The target is a segment of linear gramicidin synthase subunit B from Streptomyces. Its binding site is formed by short helices and the loops between them, and presents aromatic and aliphatic side chains alongside serines and acidic residues.

The target sequence is: MTTDAATATAASTTTVDLLVEIFRDVLRLPDLTARTDFYEAGGDSLTAFQITGRLQEVLGADVPVSLVFAYPTPLELAEVVDADYGTA

The starting design, a 69-residue minibinder, is: SREEEIKKIHLEILDLMSKITKKGVKDEWNKRNDLRGITIIRNAVYSGQDPDQVTQLIVEVLEIILKDI

Predicted starting complex, target first:
Amino acid sequence: MTTDAATATAASTTTVDLLVEIFRDVLRLPDLTARTDFYEAGGDSLTAFQITGRLQEVLGADVPVSLVFAYPTPLELAEVVDADYGTA
Amino acid sequence: SREEEIKKIHLEILDLMSKITKKGVKDEWNKRNDLRGITIIRNAVYSGQDPDQVTQLIVEVLEIILKDI
């Protein structure tokens, strides 16, 4: 959680933490973890729109709604976000 | 009605997407997730979600399926 995470590789802990909080807020599951599967948590098309909408606001970039379908855990989604939307 | 015709077209496209995914996506993890995404869209159709949003989801998931093939 601190800023000394200089060992980041596939997905930063900051990105994972962001996505966990977004998933928790949207799905209303405060115990949701980085490994919780969107589908098993009861995600639907509307919550997918809400998750990607929140993520678009943070990233300042267009995020397809279907990304949550393809990478349905905060951990998996964070890896894609860092790979494809990781800043230069 | 017009809305019922659009729903029928959406369901037909989703059935084709399922067939394409089952036949064409080789990676089992990708195939499973792509089929689960199709199911979410099908459920959105049955629940009466805005057809423009359903079309958007279909296009986006189809793009993922094509990338996964």

The binder meets the site with its second and third helices and their connecting loop. All structures and outcomes described here are computed predictions, unsupported by any measurement of affinity. Each variant is made from and compared with the reference, the best design up to that point, and changes always refer to binder residues.

The first variant is p.Gln49Glu + p.Glu60Gln. Gln49, in the connecting loop, hydrogen-bonds to target Ser45 and rests on Leu46, while Glu60 in helix 3 hydrogen-bonds to the backbone of target Val65 and Ser66. The variant ranks far lower than the starting design, and no reliable binding mode emerges. Exchanging amide and carboxylate preserves shape but alters charge and hydrogen bonding, which could matter at either position.

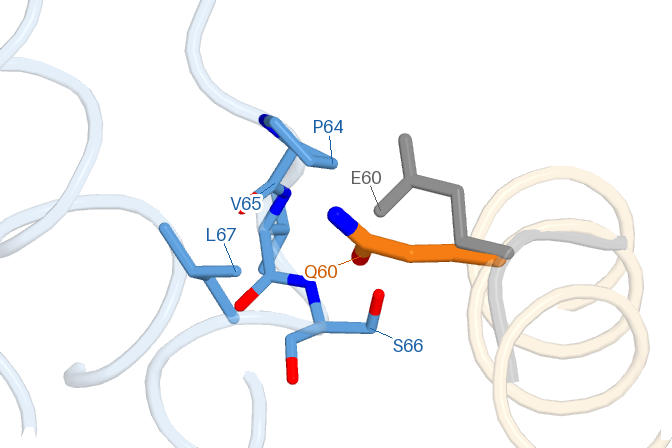
The p.Glu60Gln change, with the old side chain in gray, the new in orange, and target Pro64, Val65, Ser66 and Leu67 in blue. Only one of the repeated predictions is pictured each time, with dashes for its possible hydrogen bonds; a bond that most other predictions lack is treated as absent in the text.

In p.Ile40Tyr + p.Val61Ala, two hydrophobic residues are replaced. Ile40 of helix 2 sits among target Phe38, Tyr39, Asp44, Ser45 and Phe69, and Val61 of helix 3 touches the same Phe69. The pair is predicted to destabilize the complex severely, leaving the binder's placement uncertain. Tyrosine may crowd its surroundings and alanine may leave a gap, but their effects cannot be separated.

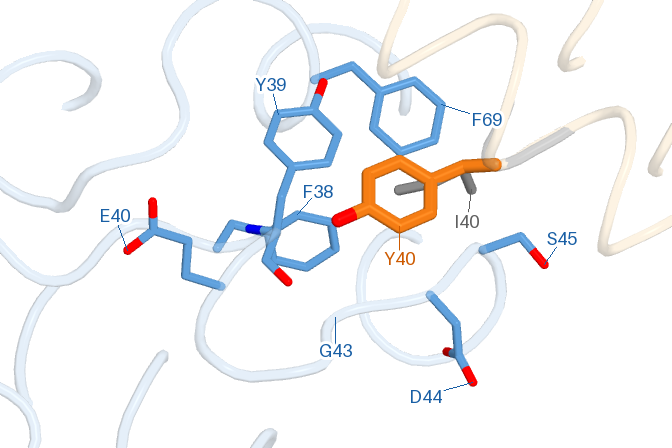
The p.Ile40Tyr change among target Phe38, Tyr39, Asp44, Ser45 and Phe69.

The change p.Asn33Gly affects a helix 2 residue whose backbone hydrogen-bonds to target Tyr39. It ranks far lower, with no dependable model of the complex. Glycine retains the backbone atoms, so the cause may be its poor helix propensity or the loss of the asparagine side chain's fit.

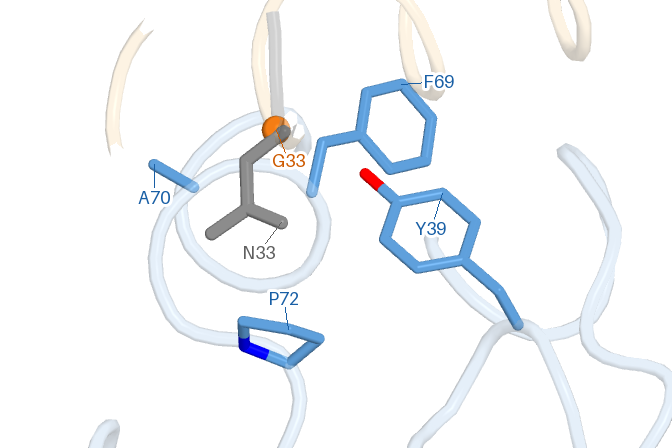
The p.Asn33Gly change beside target Tyr39, Phe69, Ala70 and Pro72.

The variant p.Gln49Ser + p.Glu60Gln alters the loop contact with target Ser45 and Leu46, together with the hydrogen bonds to the backbone of target Val65 and Ser66. A large destabilization is predicted, and the binder finds no convincing position. Serine may be too short to reach its partners, although p.Glu60Gln, shared with the first variant, could account for both results.

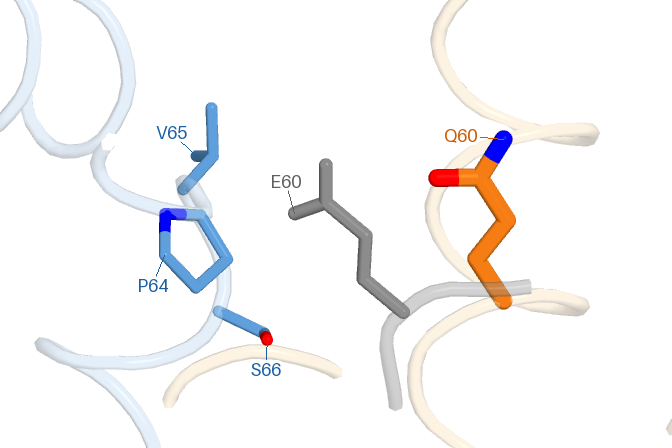
The p.Glu60Gln change near target Pro64, Val65 and Ser66.

With p.Ile40Val, the side chain lodged between target Tyr39, Phe69 and their neighbours loses one carbon. The variant ranks far below the reference and yields no trustworthy complex. Valine is also branched and hydrophobic, which suggests that this position is sensitive to exact fit.

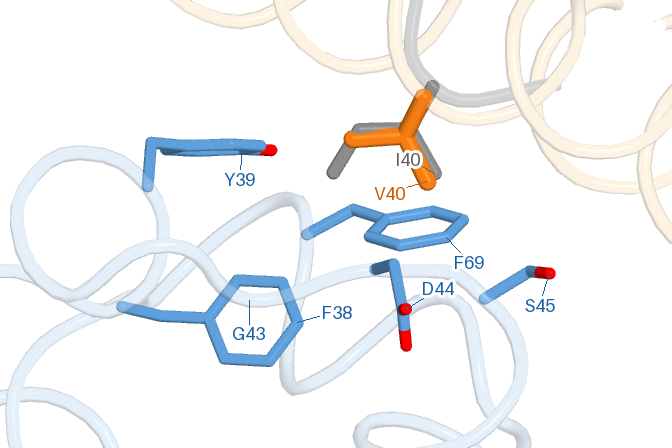
The p.Ile40Val change with target Phe38, Tyr39, Ser45 and Phe69.

Next, p.Trp29Lys replaces a helix 2 tryptophan that lies against target Glu76. The change is predicted to stabilize the complex greatly, and this variant becomes the reference. Lys29 forms a salt bridge with that glutamate. A flexible, positively charged side chain probably complements the acidic surface better than a bulky neutral ring.

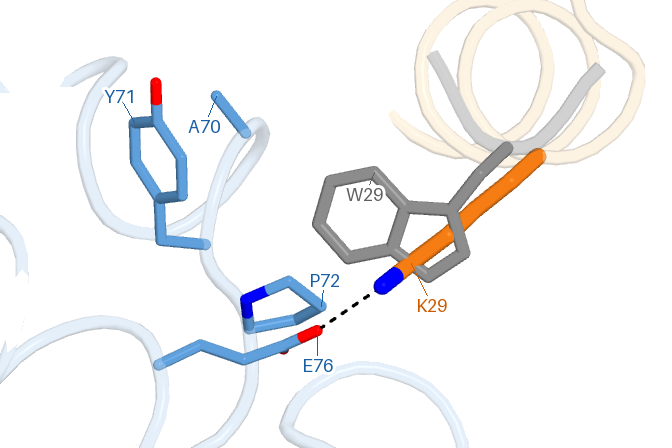
The p.Trp29Lys change beside target Tyr71, Pro72 and Glu76.

The variant p.Ile40Lys + p.Glu60Phe replaces the isoleucine next to target Tyr39 and Phe69 and the glutamate, which now touches target Pro64 and Val65 and bonds to Ser66 as well as to the loop backbone. It ranks lower. The binder docks differently, with Lys40 touching target Tyr39 and Pro72 and pairing with Glu76, and Phe60 lying against target Ser45, Phe49, Val65 and Phe69. These new contacts apparently do not compensate for the arrangement they displace.

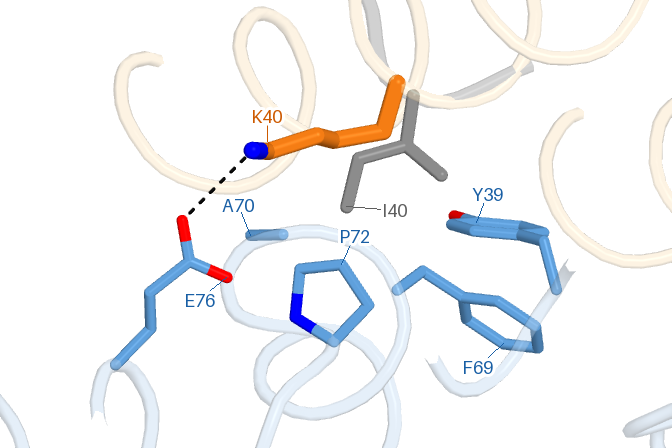
The p.Ile40Lys change with target Tyr39, Pro72 and Glu76.

In p.Gly37Met + p.Ile64Pro, the outgoing helix 2 glycine only grazes target Tyr39 and Phe69, while the helix 3 isoleucine contacts target Ser66 and Ala70. The combination is predicted to destabilize the complex strongly. Met37 reaches target Phe69 and Ala70, but Pro64 keeps no consistent contact. Binder Leu57 trades target Val65 for Ser45, and the hydrogen bonds from Asn33 to target Tyr39 and from Glu60 to the target Ser66 backbone disappear. Proline may distort its helix, or methionine may wedge the surfaces apart.

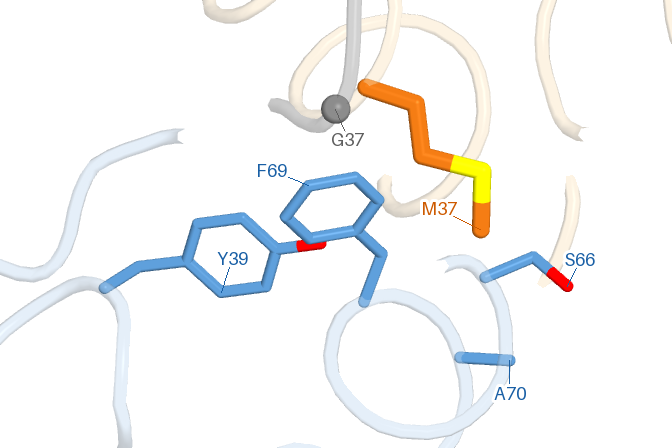
The p.Gly37Met change near target Tyr39, Ser66, Phe69 and Ala70.

Both changes in p.Leu57Tyr + p.Glu60Asp fall in helix 3, where Leu57 covers target Phe49, Val65 and Phe69 and Glu60 bonds to target Val65 and Ser66. The variant ranks much lower and cannot be placed reliably. Tyrosine may be too large for the hydrophobic patch, and aspartate may present its carboxylate in a less suitable geometry.

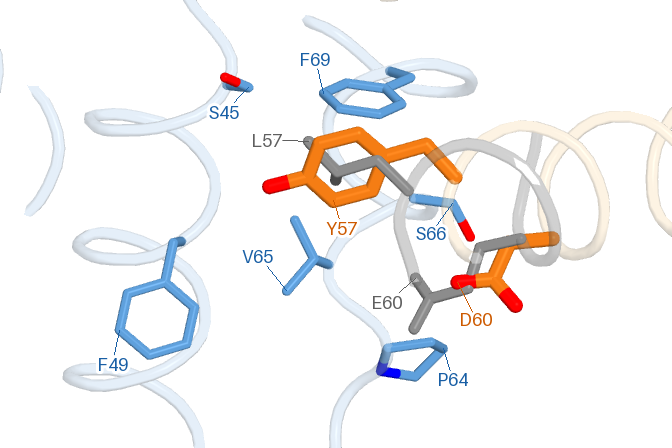
The p.Leu57Tyr + p.Glu60Asp changes with target Phe49, Val65, Ser66 and Phe69.

The pair p.Gly37Lys + p.Ile41Tyr enlarges two helix 2 residues that lightly brush target Phe69, the glycine also approaching target Tyr39. The prediction is a far less stable complex with no well-defined orientation. Light contact need not imply spare room, and either side chain could crowd the aromatic surface.

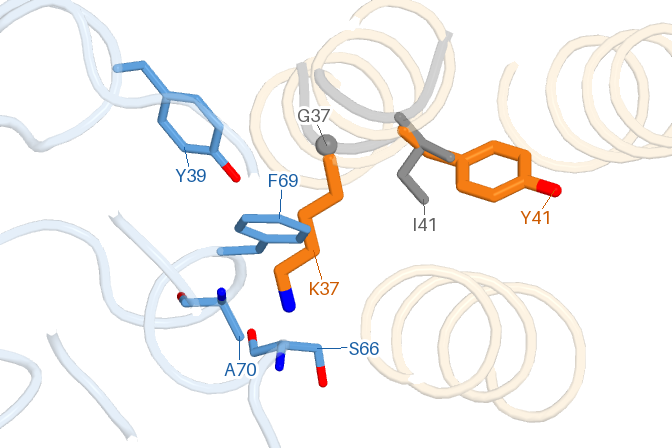
The p.Gly37Lys + p.Ile41Tyr changes beside target Tyr39 and Phe69.

The change p.Asn30Met concerns a helix 2 residue without persistent target contact. The ranking is essentially unchanged, and the reference is kept. Methionine likewise fails to engage the target, which probably explains why the position tolerates it.

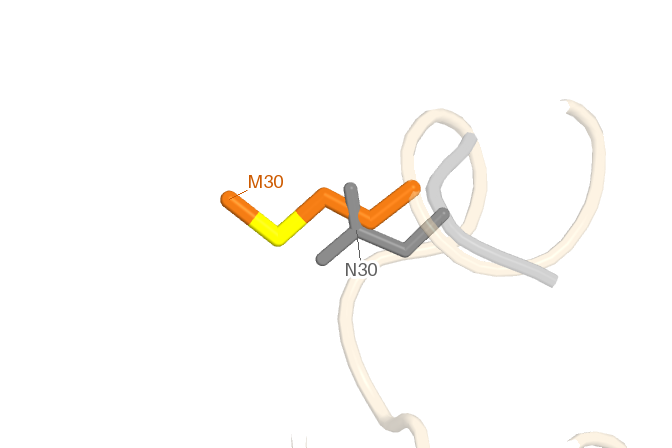
The p.Asn30Met change, with no target residue near enough to be drawn.

In p.Asn33Phe, an aromatic residue takes the position whose backbone bonds to target Tyr39. This variant ranks far lower. Phe33 only skims target Asp37 and Tyr39, and the salt bridge between Lys29 and target Glu76 is lost. Taken with the glycine result, this suggests that a compact polar side chain helps seat helix 2.

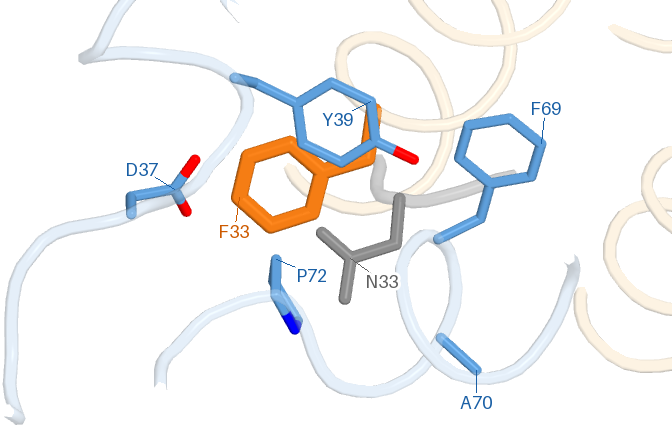
The p.Asn33Phe change near target Asp37, Tyr39, Ala70 and Pro72.

The single change p.Ile40Arg removes the isoleucine surrounded by target Phe38, Tyr39, Asp44, Ser45 and Phe69. It is predicted to destabilize the complex greatly, and no credible binding mode remains. Despite the nearby aspartate, this hollow seems to suit a closely fitting hydrocarbon better than a long cation.

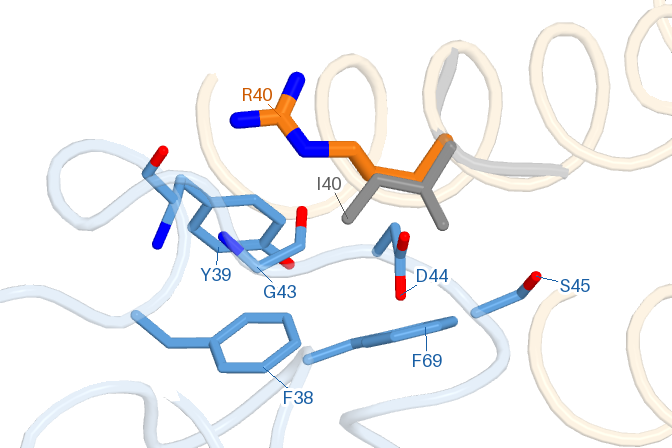
The p.Ile40Arg change among target Phe38, Tyr39, Asp44 and Phe69.

With p.Glu60Tyr, only the glutamate that hydrogen-bonds to target Val65 and Ser66 is replaced. The variant falls far below the reference. Tyr60 lies against target Pro64, Val65 and Ser66 but forms none of those bonds, so packing alone appears to be a poor substitute for satisfying the loop's polar backbone.

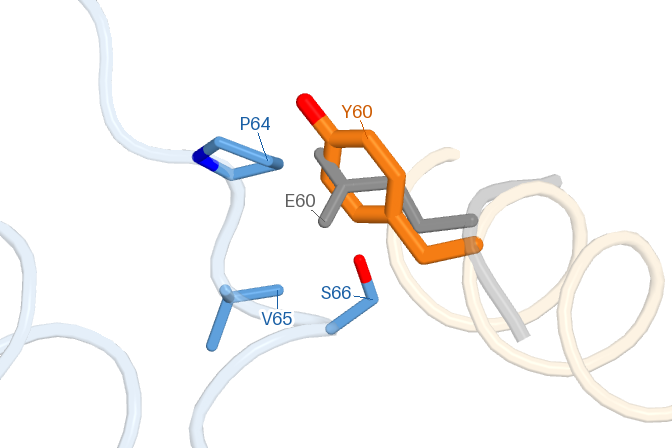
The p.Glu60Tyr change beside target Pro64, Val65 and Ser66.

The change p.Arg36Val replaces a helix 2 arginine that forms a salt bridge with target Asp37 and leans on Tyr39. It ranks much lower, and the binder's position becomes uncertain. Short and uncharged, valine cannot form the ion pair and probably covers less of the ring.

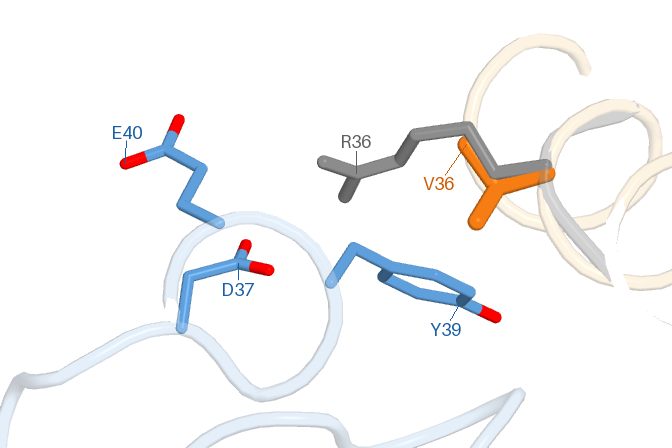
The p.Arg36Val change with target Asp37, Tyr39 and Glu40.

In p.Val61Leu + p.Ile64Leu, leucines replace the helix 3 valine on target Phe69 and the isoleucine on target Ser66 and Ala70. The variant ranks higher, and both changes enter the reference. Leu61 makes only faint contact with target Ser66 and Phe69, Leu64 rests on target Ala70, and binder Ile41 now settles against Phe69. The contacts do not clearly explain the gain, though leucine's greater helix propensity may contribute.

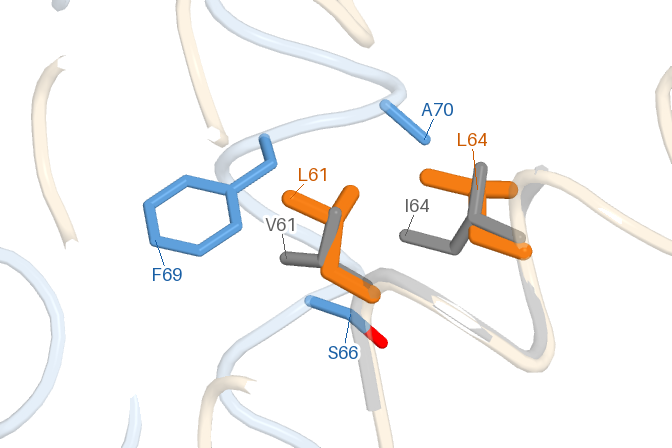
The p.Val61Leu + p.Ile64Leu changes near target Ser66, Phe69 and Ala70.

The variant p.Asp34Phe + p.Glu60Asn alters a helix 2 aspartate with no lasting target contact and the glutamate that touches target Pro64 and bonds to the Val65 and Ser66 backbone. It is predicted to stabilize the complex, and both changes are kept. Phe34 contacts target Ala70, while Asn60 lies along target Pro64, Val65 and Ser66 and retains the bond to the Val65 backbone. Elsewhere, Asn33 gains contact with target Ala70, Gln56 with target Val65, and the Gly37 backbone bonds to target Tyr39, whereas Ile40 loses target Phe38 and Leu64 loses target Ala70. Added nonpolar contact with a preserved backbone bond is a plausible explanation, but neither change can be credited alone.

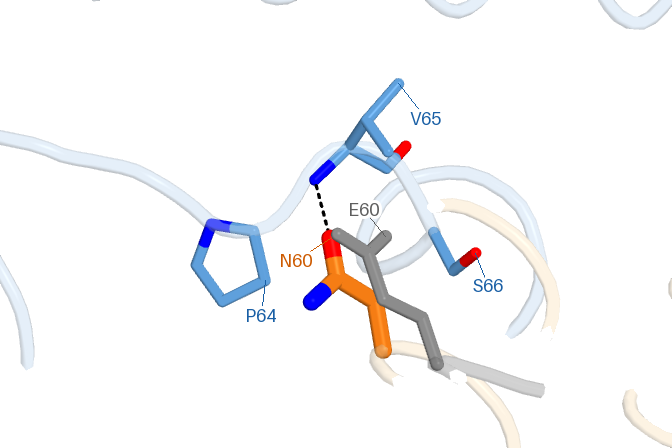
The p.Glu60Asn change beside target Pro64, Val65 and Ser66.

The best design overall carries p.Trp29Lys + p.Asp34Phe + p.Glu60Asn + p.Val61Leu + p.Ile64Leu. It ranks far higher than the starting design, and its interface is modelled with confidence.

Its sequence is: SREEEIKKIHLEILDLMSKITKKGVKDEKNKRNFLRGITIIRNAVYSGQDPDQVTQLIVNLLELILKDI

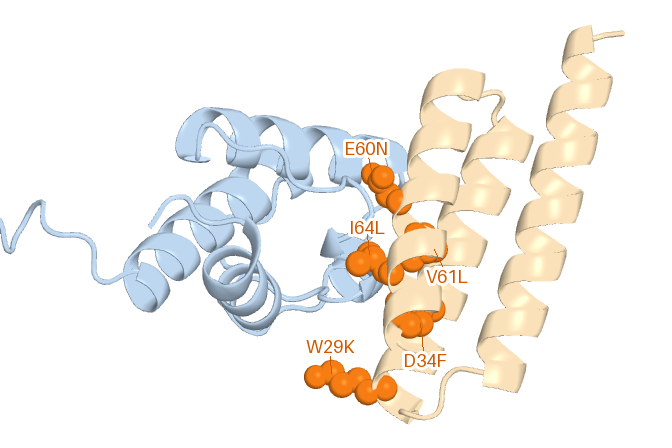
The final complex, with the target in pale blue, the binder in pale orange, and side chains that differ from the start as orange spheres.

The predictions favor a closely fitted hydrophobic centre, with binder Ile40 between target Tyr39 and Phe69. Around it they favor cations at binder positions 29 and 36, facing target Glu76 and Asp37 respectively, asparagine at 33, and a residue at 60 that hydrogen-bonds to the target Val65 backbone, as glutamate and asparagine do. Evidence from paired changes, which is less specific, supports phenylalanine at 34, leucines at 61 and 64, and retaining Gly37, Ile41, Gln49 and Leu57. The predictions argue against smaller, aromatic or cationic residues at 40, glycine or phenylalanine at 33, valine at 36 and tyrosine at 60, and more tentatively against bulk at 37 and proline in helix 3.